Q: Which surface does this nanobody cover on its target, the general stress protein CsbD from Gammaproteobacteria?

The target sequence, possibly one domain of the protein: MKPEASLRPEQAGPPPGGKVKWPTQVKAAKSQWGKLSEAEILKSDGDQQQLSSLVQQRYHIDRHLADKQVKTFLDQCNLA

The starting nanobody: QVQLVESGGGLVQAGGSLRLSCAASGFTVSSNWTYWYRQAPGKEREWVAAISGGGSVTEYADSVKGRFTISRDNAKNTVYLQMNSLKPEDTAVYYCYVFDYGEYWGQGTQVTVSA

A model of the two together, with the target as the first chain:
């Protein structure tokens, strides 16, 4: 019998329904978008619209780039 | 230490072309997005183009779409901005930007497009 304290089964892969648990992705998002704080990334709860608005605002880029970056990032989260 | 060095700017007539380079050291250009921004005198810095770390995703500001092309050469650790059909309103200092455990900007390269 293995210790339950060191492993959480819900963290082994992406959850059913196509989305990963967002808190596990906050560091990866911070590594891509250093102008965003970890707190505001966490608060977005992985919502594409909220995350795109943050990226657009902090990077002073057009919305279509922010949308493409966020969609690409979230798609890779779902594949992991 | 991360350094970004832009080059390739200069004076060109309207309709002409220039290729800008952003040579990186201490940072691998395939590890994250690289952005080009520009700033004309008396104006706010504006985004121009971006390329993903993987190189497969590129995007452009509406004002340059169809005229500018961003690309990357991993062997030279360099990002390029090919600027065609240049207009006087493209006159600016062009900067590259990356994030890798910190924000890094190049020193800028001046592009001047005469009528």
């Amino acid at each position: 019998m293995k210790p339950e304290a060191s492993l959480r089964p819900e963290q082994a892969g992406p959850p059913p329904g196509g989305k990963v648990k967002w808190p596990t992705q906050v560091k990866a998002a911070k590594s891509q978008w250093g102008k965003l704080s970890e707190a505001e990334i966490l608060k977005s709860d992985g919502d594409q619209q909220q995350l795109s608005s943050l990226v657009q605002q902090r990077y002073h880029i057009d919305r279509h780039l922010a949308d493409k970056q966020v969609k690409t990032f979230l798609d890779q989260c779902n594949l992991a | 230490q991360v350094q970004l060095v832009e080059s390739g700017g200069g004076l060109v007539q309207a309709g002409g072309s220039l290729r800008l380079s952003c040579a990186a050291s201490g940072f691998t250009v395939s590890s994250n997005w690289t952005y080009w921004y520009r700033q004309a005198p008396g104006k706010e810095r504006e985004w121009v183009a971006a390329i993903s770390g993987g190189g497969s995703v590129t995007e452009y500001a509406d004002s340059v779409k169809g005229r500018f092309t961003i690309s990357r050469d991993n062997a030279k650790n360099t990002v390029y901005l090919q600027m065609n059909s240049l207009k006087p309103e493209d006159t600016a200092v062009y900067y590259c930007y990356v994030f890798d455990y910190g924000e890094y900007w190049g020193q800028g390269t001046q592009v001047t497009v005469s009528a």

A: It covers two stretches of helix and loop, target Lys30 to Lys35 and Tyr59 to Gln69, where nonpolar Ile61 and Leu65 lie among polar and charged neighbours. Numbering runs sequentially along each chain, without an antibody scheme. All structures and binding effects here are predicted by computer, not measured at the bench.

Q: Taking that nanobody as the working design, what does p.Tyr97Trp do in CDR3?

A: This candidate ranks lower. Like tyrosine, tryptophan rests against target Lys35 and Tyr59, but binder Phe99 trades its contact with target Ser31 for one with Lys35. The larger ring may disturb its neighbour, a cost apparently not offset by losing the close approach of like charges between binder Asp62 and target Asp62.

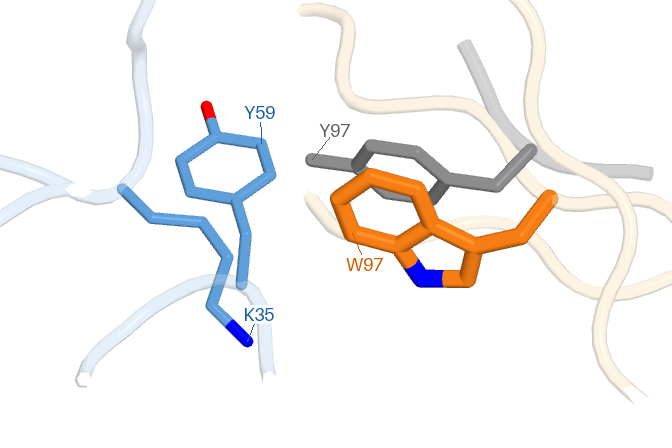
The p.Tyr97Trp substitution, with the old side chain gray, the new one orange, and target Lys35 and Tyr59 blue. Each close-up shows one of several predicted models, with close polar atoms joined by dashes; the description keeps to bonds found in a majority of the models.

Q: What about p.Phe99Tyr, in the same loop?

A: Predicted binding is greatly reduced. Phenylalanine lies against target Ser31 and Gly34, whereas the tyrosine variant cannot be placed reliably. A ring so near the target's backbone may leave no room for an added hydroxyl.

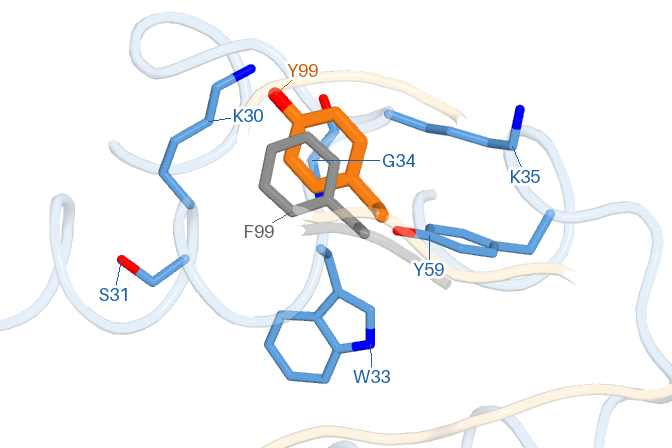
The p.Phe99Tyr variant laid onto the earlier pose, near target Ser31, Gly34 and Lys35.

Q: How does p.Tyr35Asn fare in CDR1?

A: It ranks lower. Tyrosine touches target Tyr59 and Ile61 and hydrogen-bonds to Gln69. Asparagine instead bonds to the backbone of target Ser31 and Gln32, with the nanobody sitting differently. These polar contacts seem an incomplete replacement for the ring and its hydroxyl.

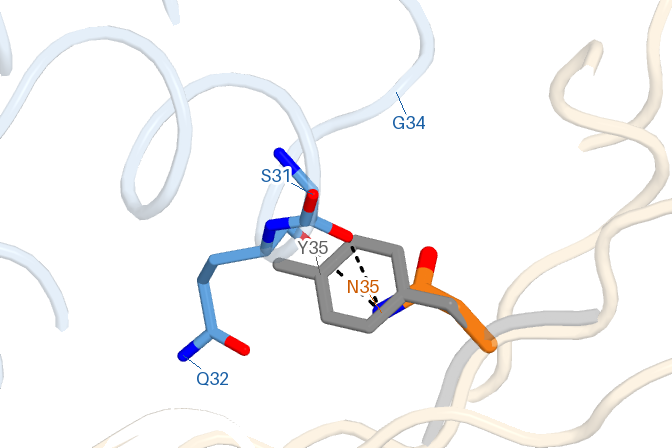
The p.Tyr35Asn site, with the old binder laid onto the new pose, near target Ser31, Gln32 and Gly34.

Q: And p.Tyr35Arg?

A: That candidate ranks far lower, and no dependable binding arrangement emerges. Arginine can donate hydrogen bonds, but its flexible, charged side chain probably suits target Tyr59 and Ile61 less well than an aromatic ring does.

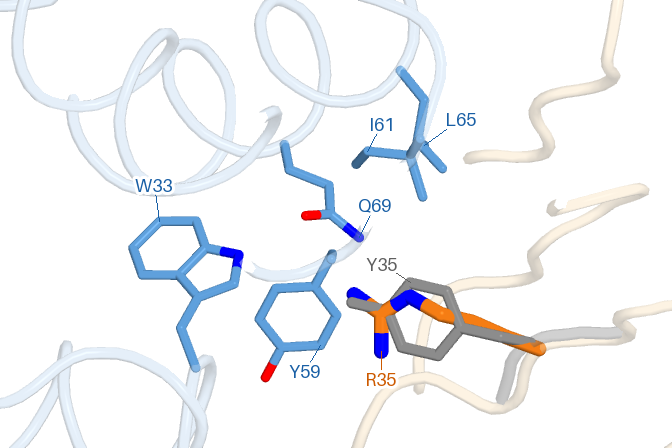
The p.Tyr35Arg variant on the earlier pose, beside target Tyr59, Ile61 and Gln69.

Q: What happens with p.Tyr35His?

A: Predicted binding is sharply reduced, and the nanobody's placement is uncertain. Histidine keeps a ring, but a smaller, more polar one that may be unable to cover target Ile61 while reaching Gln69.

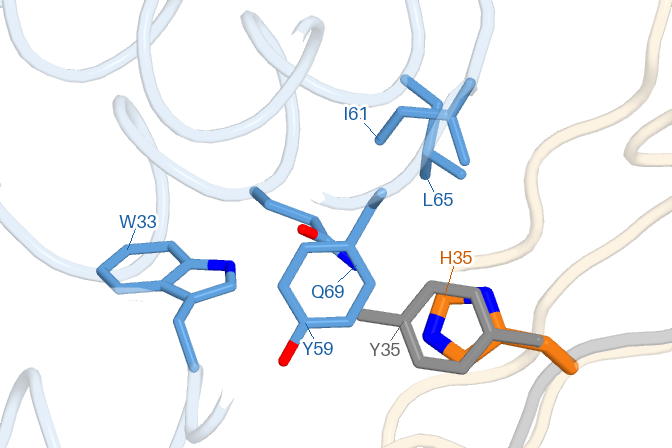
The p.Tyr35His variant on the earlier pose, with target Tyr59, Ile61 and Gln69.

Q: In CDR2, what is the effect of p.Glu59Leu?

A: It ranks much lower. Binder Glu59 lies along target His64, Leu65 and Lys68, hydrogen-bonding to the histidine and forming a salt bridge with the lysine. Leucine can make neither polar interaction, which may be why it yields no convincing complex.

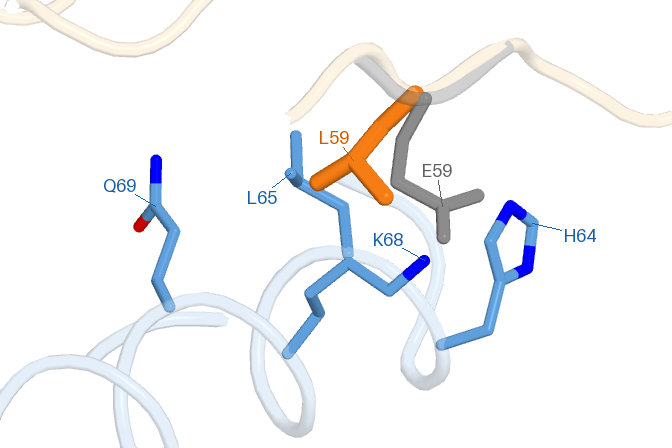
The p.Glu59Leu variant overlaid on the earlier pose, near target His64, Leu65 and Lys68.

Q: How about p.Glu103Trp in CDR3?

A: There is a large reduction in predicted binding. Glutamate leans on target Lys35 and pairs with its positive charge. With tryptophan the bound position is unresolved, suggesting that a broad neutral ring cannot stand in for that pairing.

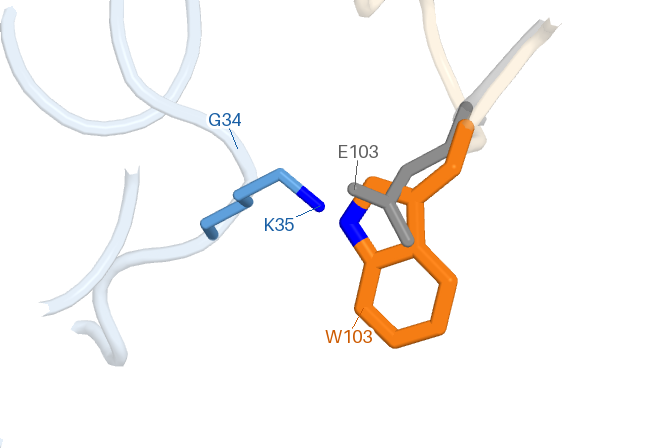
The p.Glu103Trp variant on the earlier pose, beside target Gly34 and Lys35.

Q: What does p.Glu59Pro give?

A: A far lower rank, with no trustworthy placement. Proline lacks the carboxylate that engages target His64 and Lys68. It also restricts the backbone, which might disturb the adjacent hydrogen bond between binder Tyr60's backbone and target His64.

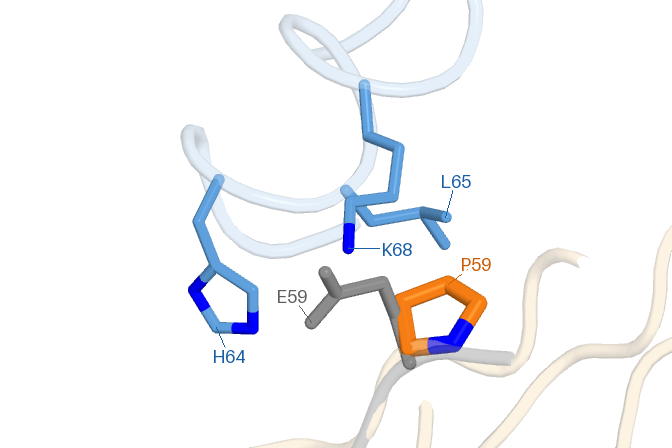
The p.Glu59Pro variant on the earlier pose, with target His64, Leu65 and Lys68.

Q: Where does p.Phe99Val rank?

A: Much lower than the working design, and its contacts cannot be assigned with confidence. Short, branched valine probably cannot reproduce the flat face that phenylalanine presents to target Ser31 and Gly34.

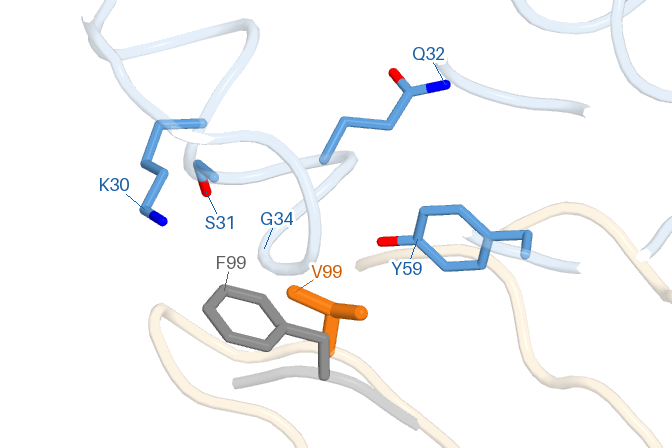
The p.Phe99Val substitution, with target Ser31, Gln32 and Gly34.

Q: And p.Tyr35Asp?

A: Predicted binding is strongly reduced, with no well-defined complex. Aspartate removes the ring and would put a negative charge beside target Tyr59 and Ile61, where shedding its surrounding water is likely to be costly.

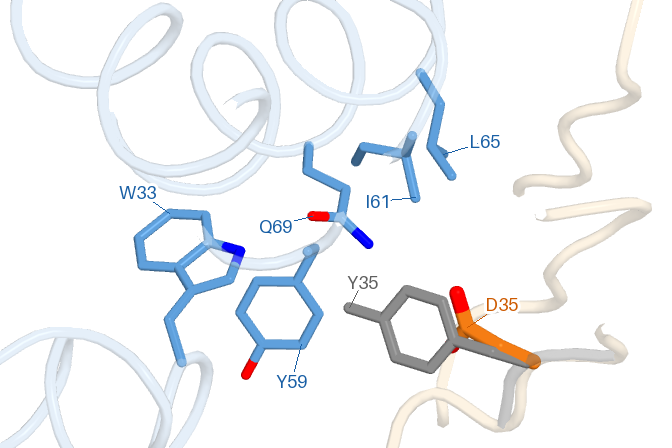
The p.Tyr35Asp variant overlaid on the earlier pose, near target Tyr59, Ile61 and Gln69.

Q: What comes of p.Val29Ile in CDR1?

A: It ranks far higher and becomes the working design, so p.Val29Ile is carried forward. Neither valine nor isoleucine touches the target consistently, so the contacts do not explain the gain. The extra methylene might fill space within the nanobody and steady CDR1, but that is conjecture.

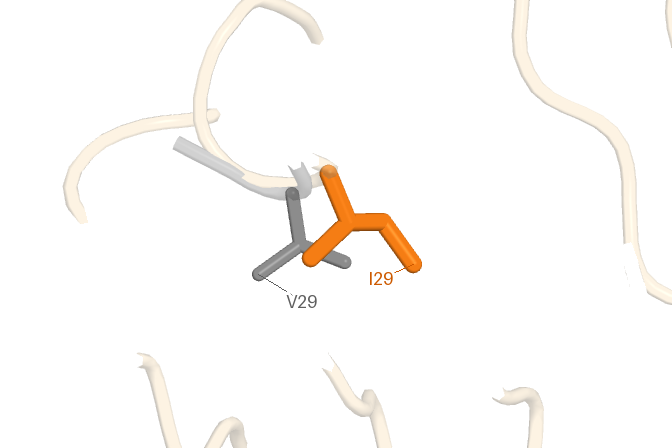
The p.Val29Ile substitution, with no target residue close enough to be drawn.

Q: On that background, what does p.Phe99Leu do?

A: Predicted binding is greatly reduced, and the nanobody finds no reliable seat. Leucine is hydrophobic like phenylalanine but is not flat, so the fit against target Ser31 and Gly34 appears to depend on shape as well.

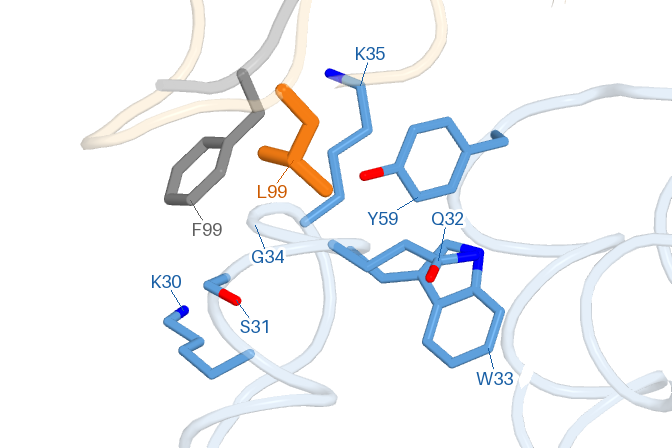
The p.Phe99Leu variant on the earlier pose, beside target Ser31, Gly34 and Lys35.

Q: How does p.Tyr97Asp compare?

A: It ranks far lower. Aspartate exchanges tyrosine's packing against target Lys35 and Tyr59 for a salt bridge to Lys35, while binder Glu103 loses its own bridge to that lysine. The two acids may compete for one partner. Binder Glu59 also stops packing against target His64. A new contact between binder Tyr37 and target His60, and separation of the two chains' Asp62 residues, evidently do not compensate.

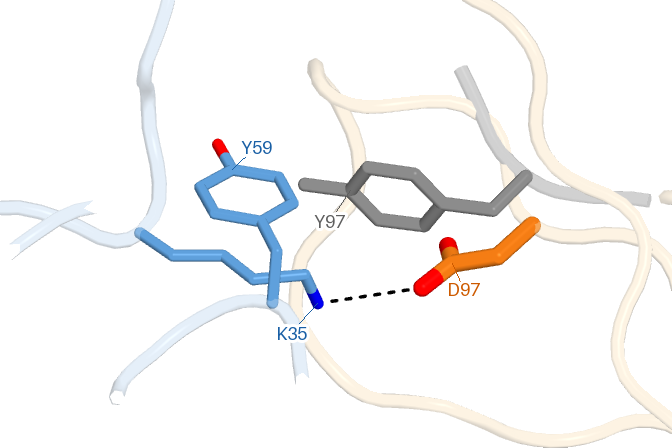
The p.Tyr97Asp substitution, with target Lys35 and Tyr59.

Q: What about p.Glu103Tyr?

A: Predicted binding is much reduced, leaving the complex uncertain. Like tryptophan, tyrosine cannot keep glutamate's salt bridge to target Lys35, which strengthens the inference that charge matters here.

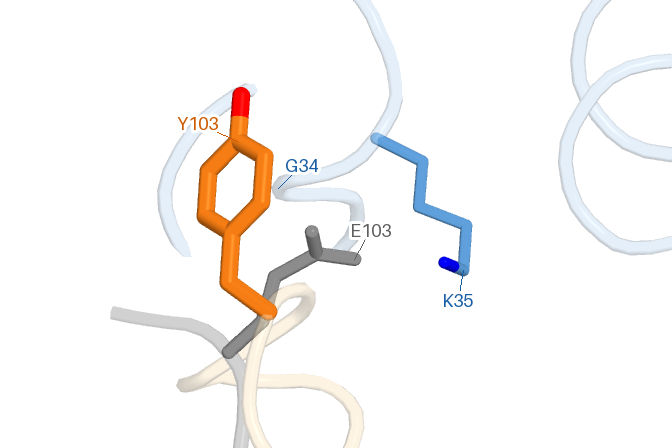
The p.Glu103Tyr variant on the earlier pose, near target Gly34 and Lys35.

Q: What is the result of p.Phe99Pro?

A: This candidate ranks much lower and has no credible bound arrangement. Proline takes away the aromatic surface covering target Ser31 and Gly34, and may also reshape CDR3.

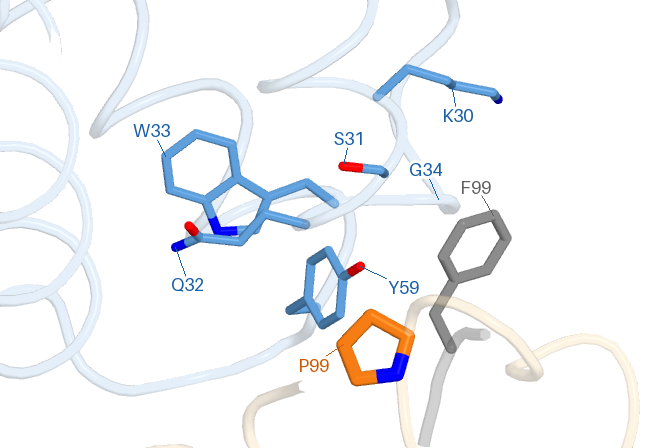
The p.Phe99Pro variant overlaid on the earlier pose, with target Ser31, Gln32 and Gly34.

Q: And p.Tyr35Ala?

A: Predicted binding is steeply reduced, with no clear placement. A methyl group would probably leave a gap beside target Tyr59 and Ile61, and it cannot hydrogen-bond to Gln69. Since alanine adds neither charge nor bulk, simply losing the tyrosine seems to be costly.

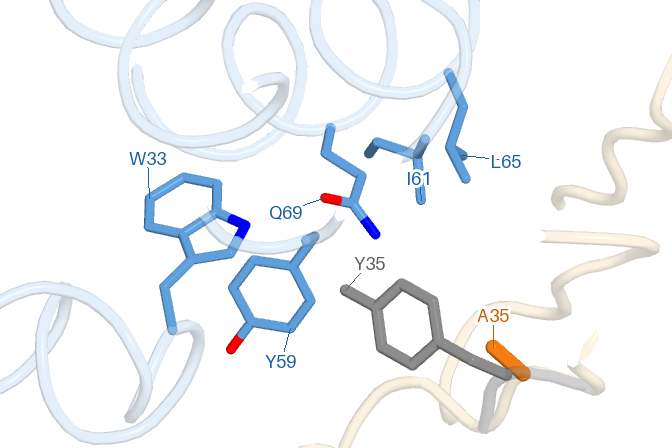
The p.Tyr35Ala variant on the earlier pose, beside target Tyr59, Ile61 and Gln69.

Q: How does p.Tyr97Phe fare?

A: It ranks lower. The ring still meets target Lys35 and Tyr59, and the two Asp62 residues are no longer close, but binder Phe99 loses touch with target Ser31, as it does with tryptophan here. Tyrosine's hydroxyl may help position the loop, although it shows no hydrogen bond to the target.

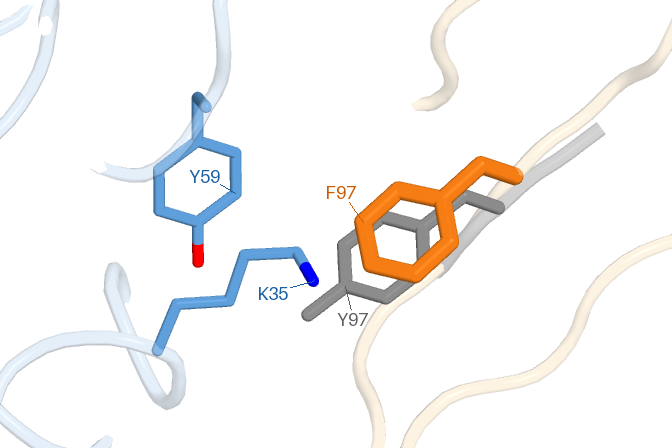
The p.Tyr97Phe substitution, near target Lys35 and Tyr59.

Q: What happens with p.Tyr97Thr?

A: Predicted binding is greatly reduced. Threonine keeps no lasting contact with the target, and binder Phe99 leaves target Ser31 and Gly34 for Lys35 and Tyr59, the tyrosine's former partners. It looks as though one ring cannot cover both patches.

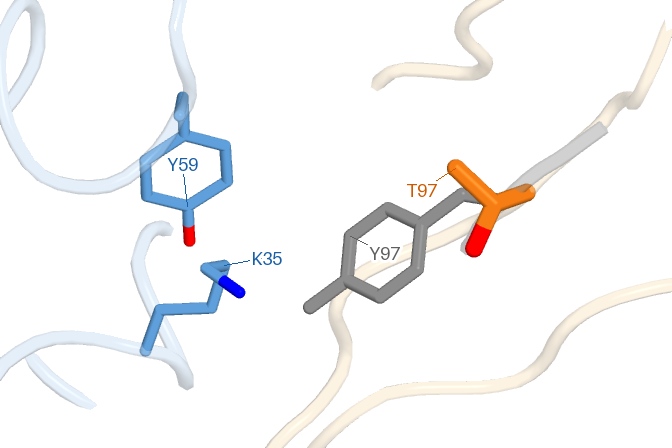
The p.Tyr97Thr substitution, with target Lys35 and Tyr59.

Q: What does p.Asp100Phe do in CDR3?

A: Predicted binding is improved, and the substitution joins the working design. Neither side chain makes a persistent contact with the target, so the contacts offer no explanation. Replacing an acid with a ring might alter the loop's preferred shape next to binder Phe99.

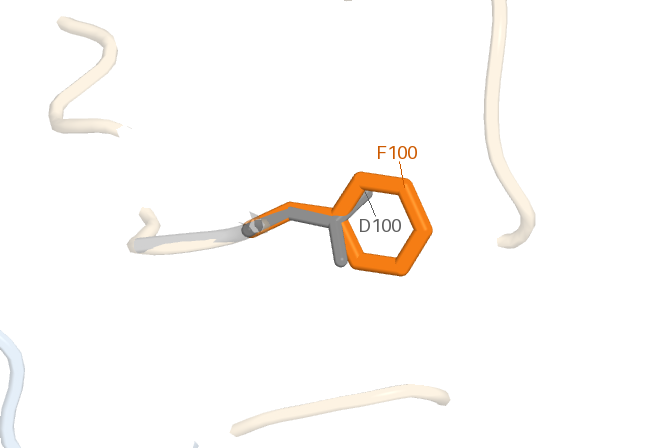
The p.Asp100Phe substitution, with no target residue near enough to be drawn.

Q: Which design ranks highest overall?

A: The one carrying p.Val29Ile/p.Asp100Phe, which ranks far higher than the start and has a confidently predicted interface.

Its sequence: QVQLVESGGGLVQAGGSLRLSCAASGFTISSNWTYWYRQAPGKEREWVAAISGGGSVTEYADSVKGRFTISRDNAKNTVYLQMNSLKPEDTAVYYCYVFFYGEYWGQGTQVTVSA

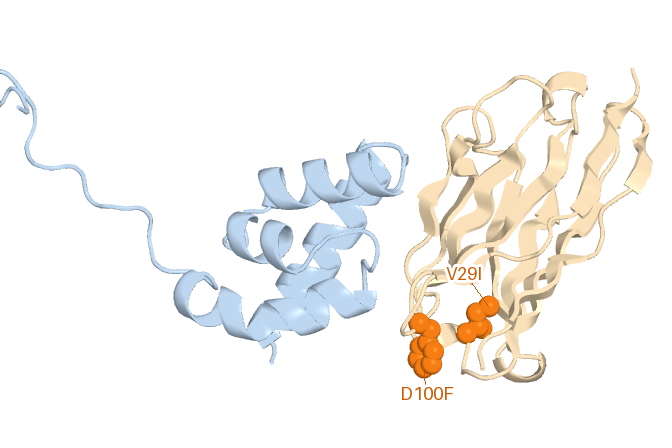
The whole final complex, with the target pale blue, the binder pale orange and the p.Val29Ile/p.Asp100Phe side chains as orange spheres.

Q: So what does this target want from a binder?

A: The predictions favor aromatic packing supported by well-placed polar groups. Binder position 35 prefers tyrosine, which in the final design covers target Tyr59, Ile61 and Leu65 and bonds to Gln69. Binder position 97 prefers tyrosine against target Lys35 and Tyr59, with other rings costing less than small polar residues, and position 99 prefers phenylalanine over target Ser31 and Gly34. Glutamate is favored at binder position 103, pairing with target Lys35, and at 59, bonding to target His64, though its initial salt bridge to Lys68 is absent from the final complex.

Binder Trp33 and Trp47 also cover target Leu65, while binder Asn32 and Tyr37 bond to the target's backbone, but no candidate tests these positions. The predictions argue against shrinking, enlarging or charging the tested rings, and against exchanging the two glutamates for the hydrophobic residues tried. They favor keeping that contact surface intact, with isoleucine at binder position 29 and phenylalanine at 100 in the loops beside it.